# A minibinder for a Proteocatella DUF3783 protein

The target is a DUF3783 domain-containing protein from Proteocatella.

Target sequence: MKKILLYGIDQQRISTISGIASGMSDELHVVKNQELSEKVIDILEKEAHPHFTEEPVRNLELCMFAGFDREGIFTFIEELRKTGIRRPVFATVTANNLEWNFEKVLVDVNQEHIEMQKMNSSETKND

Starting binder sequence: MSEEERERRERIRRLIRLVRDLIRQLIRYARRHGIRPRRYPDYLSEFRRFIGAFMDAPPGNEESVLDYLSDFRQLFRIIVSALDD

Backbone model:
Amino acid sequence: MKKILLYGIDQQRISTISGIASGMSDELHVVKNQELSEKVIDILEKEAHPHFTEEPVRNLELCMFAGFDREGIFTFIEELRKTGIRRPVFATVTANNLEWNFEKVLVDVNQEHIEMQKMNSSETKND
Amino acid sequence: MSEEERERRERIRRLIRLVRDLIRQLIRYARRHGIRPRRYPDYLSEFRRFIGAFMDAPPGNEESVLDYLSDFRQLFRIIVSALDD
């Protein structure tokens, strides 16, 4: 089963993502603030709720793929690029992070994203 | 040389530099996360496929190139995280 978990993403971008996801995934779930302390595996087992309902308590974004192979992830990101919206931070479910609280994944992935951007901005060479 | 030709050559040079810088960053990221050297050919093969598609039809300006490479950076991180173990 292919599933997408979304957190911290505004209603307009969720609508665009949902349109692409309808052709590529079985379910889309907008993670609630009270679900931040729940394990990824437990959130994945819930009935999906694909609609924006509340303002995020963490100023962090995540679009997390579950059950996608690499080609599926690549295709999704490419289709999302074609829409022109600002892409969120992406992640995928792994054996390691499946048992993590969702918030731990959210913070960890966003921190890693920032660190990779810092490496690019501080060490550019033209050679 | 015409202005169009000069602009085209400059775009190509910027693209080559950005791709080179991205590759260096991804190698550094992989080393920091302890990815075994024998797995590097697998990662490079996946990465070259994505880069190859980009090089065949590059975006027309630097902003679009940087935006595209930002998505590649995230994709590479996802691939590495999924293969870690």

All structures and binding effects here are computed, not measured.

## Helix 3 near target Arg81

Binder Ser64 only grazes target Arg81. Could aspartate in place of Ser64 weaken the interaction with the target?

Unlikely; predicted binding stays similar, and the starting design remains the running best. The aspartate also just brushes Arg81, apparently too loosely for its charge to help. Elsewhere, binder Asp85 gains contact with target Ala95.

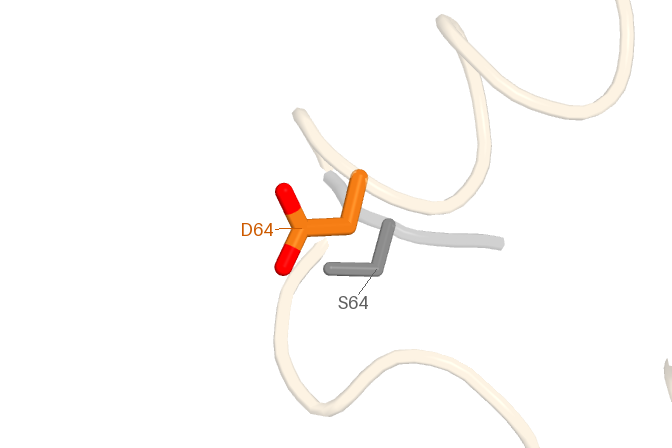
Aspartate in place of binder Ser64, with the old side chain gray and the new one orange; target residues, blue in close-ups, are too distant to appear here. In every panel, a dashed line is a polar contact in that particular model; the text goes by what most predictions agree on, which may be fewer bonds.

Binder Asp71 lies against target Ile77 and forms salt bridges with target Arg81 and Arg87. Does glycine in place of Asp71 make a better, worse or equivalent binder?

A worse binder, by prediction, with no reliable placement on the target. Glycine gives up the charge that pairs with the arginines and tends to loosen a helix, either of which could hurt in this setting.

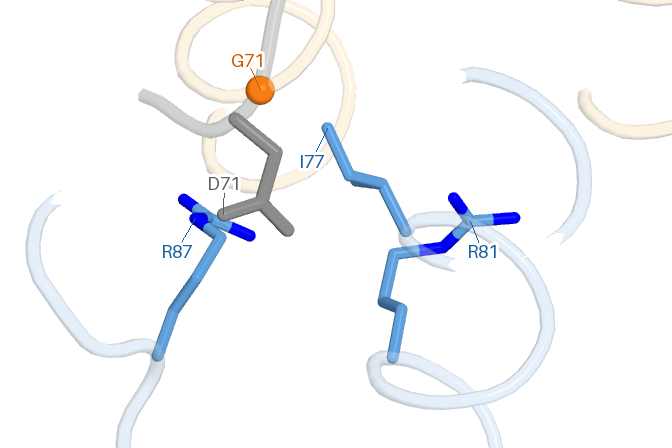
Glycine in place of binder Asp71, with target Ile77, Arg81 and Arg87.

## Helix 1 near target Asn120

Binder Gln25 touches target Asn120 and hydrogen-bonds to it. Is the variant with aspartate in place of Gln25 a poorer binder than the running best?

Yes, it is predicted to be far poorer, and its bound position is uncertain. Aspartate is shorter, negatively charged and unable to donate a side-chain hydrogen bond, so the site may need glutamine's reach or its amide.

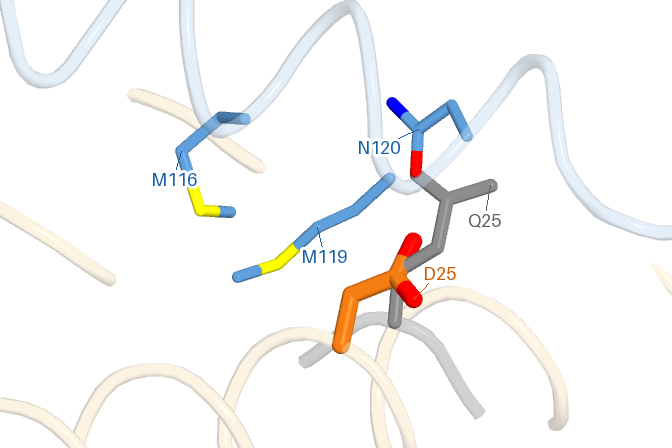
Aspartate in place of binder Gln25, with target Met116, Met119 and Asn120.

## The middle of helix 3

This trial puts glutamate in place of Arg20, histidine in place of Glu46 and isoleucine in place of Leu75. In the binder, Arg20 has no steady target contact, Glu46 forms a salt bridge with target Arg70, and Leu75 rests on target Ile73, Phe74 and Ile77. Would you expect less or more avid binding than the running best?

Less avid, in the prediction, with no dependable pose to inspect. The missing negative charge at position 46 or isoleucine's branching near the backbone could be responsible, but the changes cannot be separated.

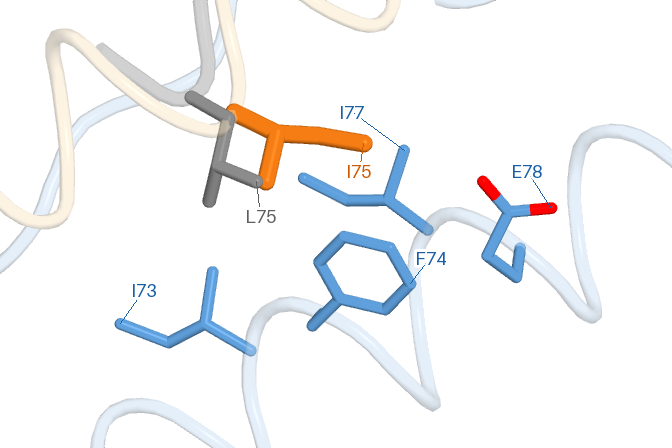
Isoleucine in place of binder Leu75, with target Ile73, Phe74, Ile77 and Glu78.

Next the binder takes glutamine in place of Asp21, leucine in place of Phe72 and histidine in place of Leu75. Asp21 grazes target Asn120, Phe72 has no consistent target partner, and Leu75 covers the same hydrophobic patch. Does this undermine what the running best does well?

Yes, predicted binding is weaker, and no clear arrangement emerges. Polar histidine may suit the patch poorly, though either accompanying change could contribute.

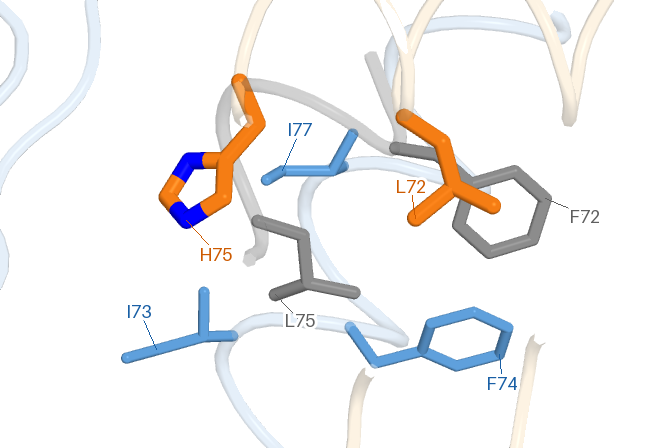
Histidine in place of binder Leu75 and leucine in place of Phe72, overlaid on the earlier pose with target Ile73, Phe74 and Ile77.

Binder Gln74 hydrogen-bonds to the backbone of target Pro88 and Phe90, and nestles against target Val89, Phe90 and His113. Could arginine in place of Gln74 weaken the interaction?

Yes, it is expected to weaken it greatly, leaving no trustworthy pose. Glutamine's amide can both donate and accept hydrogen bonds, which suits exposed backbone. Arginine's side chain is longer and only donates, so it probably cannot reproduce the fit.

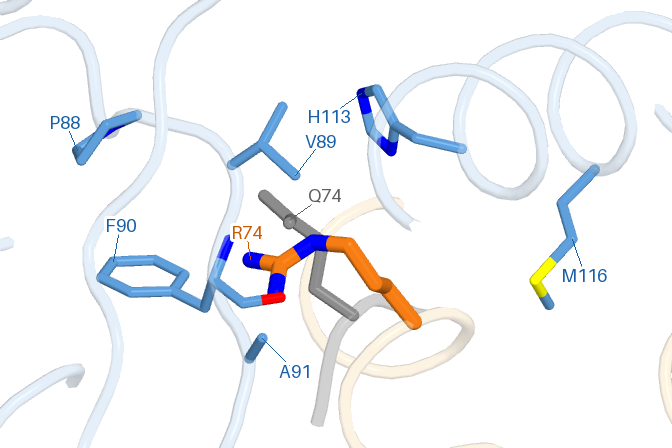
Arginine in place of binder Gln74, overlaid on the earlier pose with target residues including Pro88, Val89, Phe90 and His113.

Consider threonine in place of Glu46, glutamate in place of Leu75 and valine in place of Asp85. These binder residues respectively pair with target Arg70, cover the patch around target Phe74 and hydrogen-bond to target Asn96. Is the result better, worse or equivalent?

It is computed to be a worse binder, and its contacts cannot be assigned. Burying a charge against hydrophobic side chains is a plausible cost, but two polar partners are replaced at the same time.

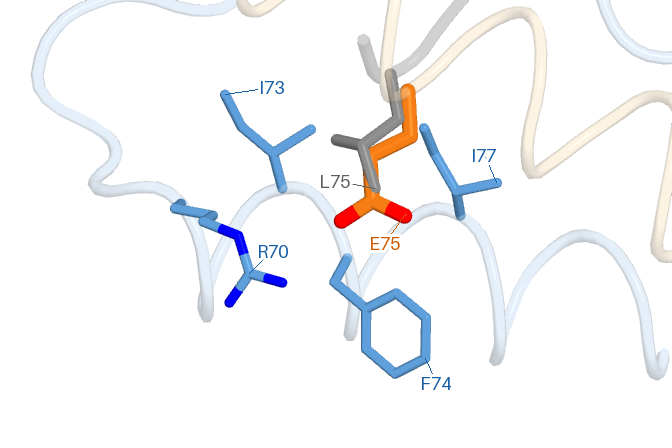
Glutamate in place of binder Leu75, with target Arg70, Ile73, Phe74 and Ile77.

Binder Leu75, still touching target Ile73, Phe74 and Ile77, now changes alone. Is the variant with tyrosine in place of Leu75 a poorer binder?

No, it is predicted to bind better and becomes the running best. Tyr75 meets target Ile73 and Phe74, though not Ile77. Binder Arg49 also gains contact with Phe74, while binder Arg28 loses contact with target Met119. A broad aromatic ring probably complements the surface around Phe74 better than leucine does.

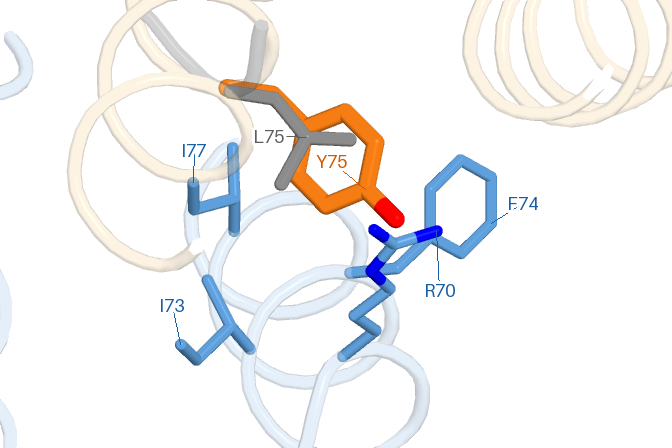
Tyrosine in place of binder Leu75, with target Arg70, Ile73, Phe74 and Ile77.

With Tyr75 carried forward, binder Ile78 sits among target Ile73, Phe90, Ala91 and Thr92. Can you tell whether histidine in place of Ile78 gives less or more avid binding?

Far less avid, according to the prediction, which yields no settled pose. This largely nonpolar site probably favors a compact hydrocarbon over a flat ring whose nitrogens need hydrogen-bond partners.

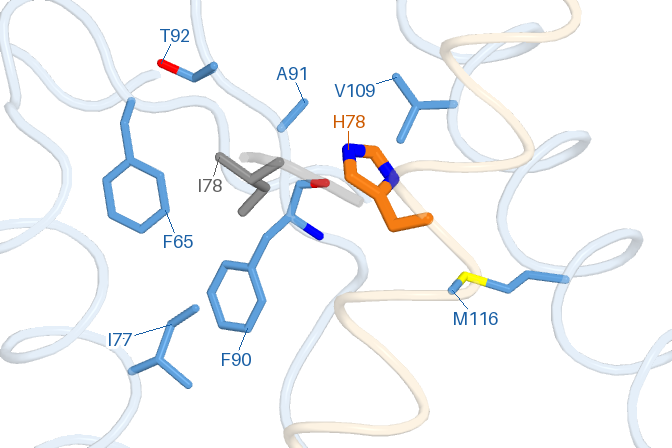
Histidine in place of binder Ile78, overlaid on the earlier pose with target residues including Ile77, Phe90, Ala91 and Thr92.

## Helix 2, the start of helix 3 and the tail

Binder Arg49 forms a salt bridge with target Glu71 and, like binder Phe50, touches target Phe74. Binder Asp71 meets target Ile77 and pairs with target Arg87. Do glutamate in place of Arg49, leucine in place of Phe50 and glycine in place of Asp71 undermine the running best?

Yes, predicted binding falls sharply, and the binder cannot be placed reliably. Glu49 may repel target Glu71, leucine gives up an aromatic contact, and glycine cannot form a salt bridge. The share of each is unknown.

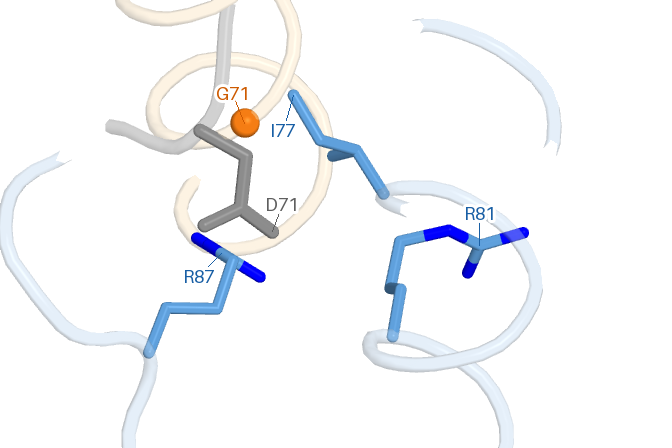
Glycine in place of binder Asp71, with target Ile77, Arg81 and Arg87.

In the running best, the binder's terminal Asp85 makes no lasting target contact. Could glutamine in place of Asp85 weaken the interaction?

Unlikely; it is predicted to strengthen it greatly, and Gln85 joins Tyr75 in the running best. The glutamine finds no steady partner either, although binder Tyr68 gains a hydrogen bond to target Arg81. Removing a negative charge may help indirectly, but the contacts do not explain so large a gain.

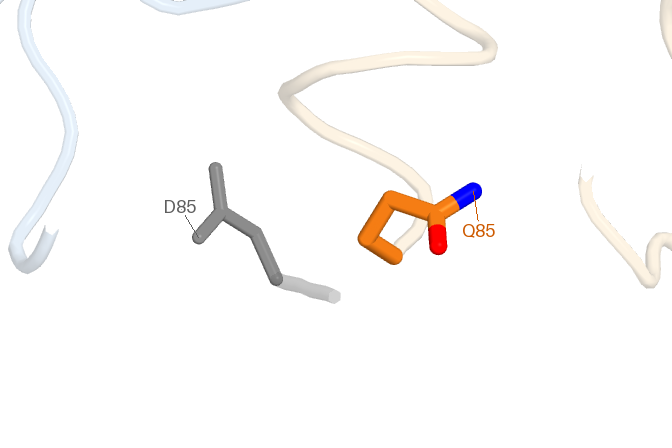
Glutamine in place of binder Asp85, with the old binder overlaid on the new pose and no target residue near enough to draw.

This trial combines arginine in place of Leu66, phenylalanine in place of Tyr68 and glycine in place of Asp71. In the binder, Leu66 has no regular target contact, Tyr68 touches and hydrogen-bonds to target Arg81, and Asp71 forms salt bridges with target Arg81 and Arg87. Is this a better, worse or equivalent binder?

A better binder, as modelled, and all three changes enter the running best. Phe68 lies against target Phe74 and Glu78, Gly71 skims target Ile77 and Arg87, and Arg66 has no steady target partner. Binder Phe54 and Asp67 now rest against target Arg81, and binder Arg32 gains a salt bridge with target Glu115. Binder Arg49 leaves target Phe74, and binder Arg39 no longer sits near the like charge of target Arg70.

Glycine at position 71 hurts predicted binding when tried alone in the starting design, so context seems to matter. Here, new nonpolar contacts may outweigh the lost salt bridges, but no single change can take the credit.

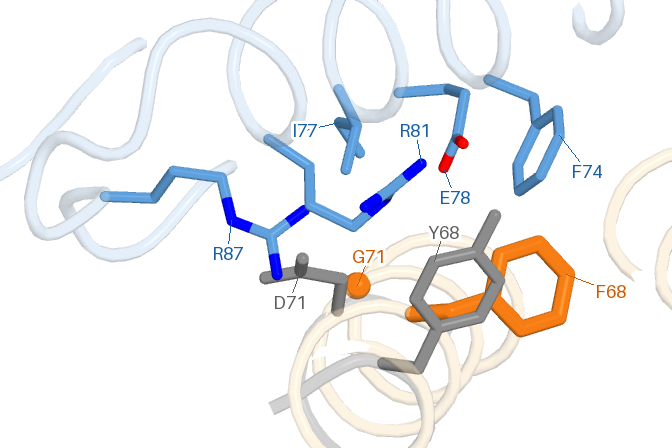
Phenylalanine in place of binder Tyr68 and glycine in place of Asp71, with target Phe74, Ile77, Glu78, Arg81 and Arg87.

## The aromatic residues of helix 2

Binder Phe47 has no persistent contact with the target. Is the variant with tyrosine in place of Phe47 a poorer binder than the running best?

Yes, it is predicted to be far poorer, with no well-defined pose. Interface contacts do not explain this; the added hydroxyl might disturb how the binder's own helices fit together.

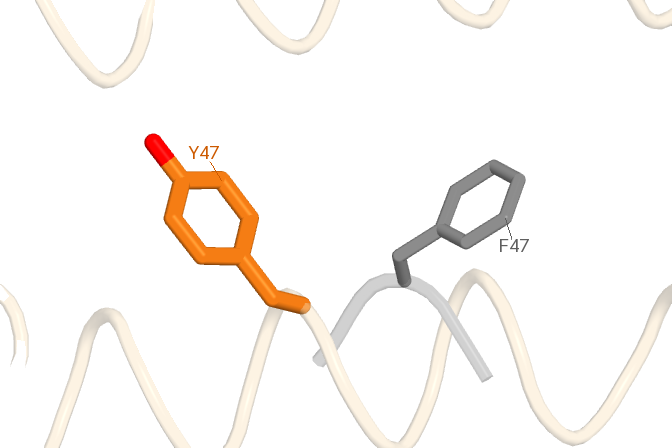
Tyrosine in place of binder Phe47, overlaid on the earlier pose with no target residue near enough to draw.

Binder Phe50 leans against target Phe74. Would lysine in place of Phe50 make binding less or more avid?

Much less avid, the computation suggests, and the bound arrangement is unresolved. A flexible, charged side chain is probably a poor substitute among the aromatic rings gathered around Phe74.

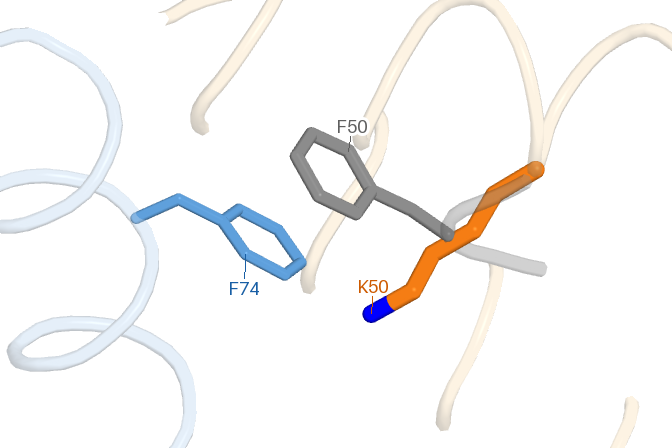
Lysine in place of binder Phe50, overlaid on the earlier pose with target Phe74.

## The two ends of helix 3

Binder Ile79 touches target Arg70. Does leucine in place of Ile79 undermine what the running best does well?

Yes, modelled binding is weaker. Leucine still reaches Arg70, but target Glu112 loses its close contact with binder Tyr29 and its hydrogen bond with binder His33. The different branching may subtly alter how the binder sits, with effects reaching helix 1.

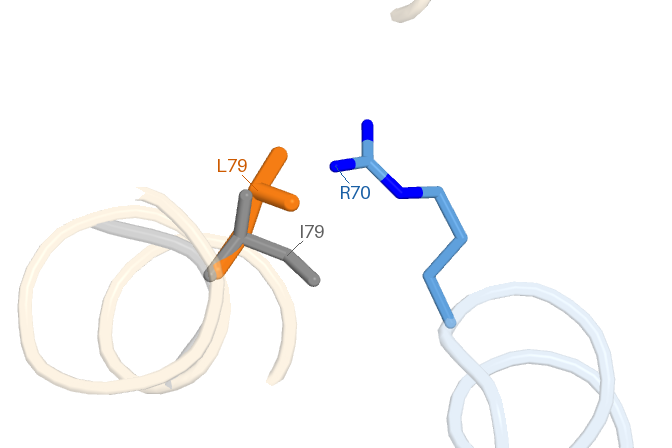
Leucine in place of binder Ile79, with target Arg70.

Binder Ser64 still makes only glancing contact with target Arg81. Could aspartate in place of Ser64 weaken the interaction in the present running best?

Yes, this time it is predicted to weaken it greatly. Asp64 has no steady target contact, and the binder shifts. Binder Gln25 loses its hydrogen bond to the backbone of target Met116, while binder Tyr29 and Arg32 lose contact with target Met119. Since the same change is neutral in the starting design, its cost probably depends on the changes adopted since.

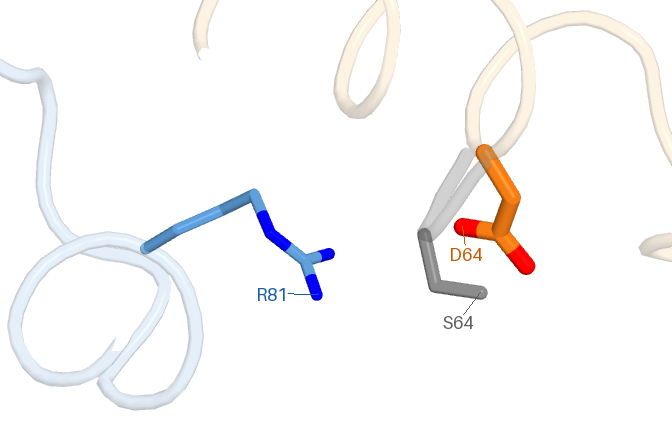
Aspartate in place of binder Ser64, with target Arg81.

## The whole interface

The overall best design carries Arg66, Phe68, Gly71, Tyr75 and Gln85. It is predicted to bind far better than the starting design, and its interface is modelled with confidence.

Final binder sequence: MSEEERERRERIRRLIRLVRDLIRQLIRYARRHGIRPRRYPDYLSEFRRFIGAFMDAPPGNEESVRDFLSGFRQYFRIIVSALDQ

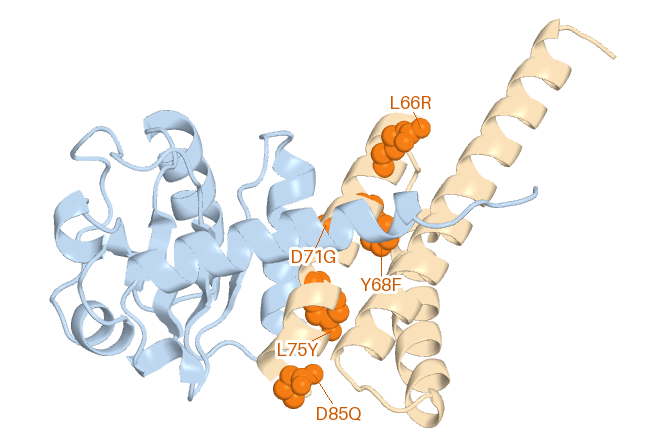
The final complex, with the target pale blue, the binder pale orange and side chains that differ from the start as orange spheres.

The predictions favor aromatic rings around target Phe74, supplied by binder Phe50, Phe68, Phe72 and Tyr75. Beside them, they favor branched hydrocarbons: binder Ile78 against target Ile73 and the Phe90 to Thr92 strand, and binder Ile79 against target Arg70.

They also favor well-placed hydrogen bonds to the target's backbone, from binder Gln74 to Pro88 and Phe90, from binder Arg77 to Phe90, and from binder Gln25 to Met116 and Gln117. Binder Tyr29 and His33 engage target Glu112, while binder Arg32 pairs with target Glu115. Glutamine is preferred to aspartate at binder position 85, for unclear reasons.

Changes to avoid in the binder, on these predictions, are aspartate at 25, tyrosine at 47, lysine at 50, arginine at 74, histidine at 78 and leucine at 79. Two choices depend on context: aspartate at 64 is costly in the final design, and glycine at 71 appears in an improved design only alongside Arg66 and Phe68.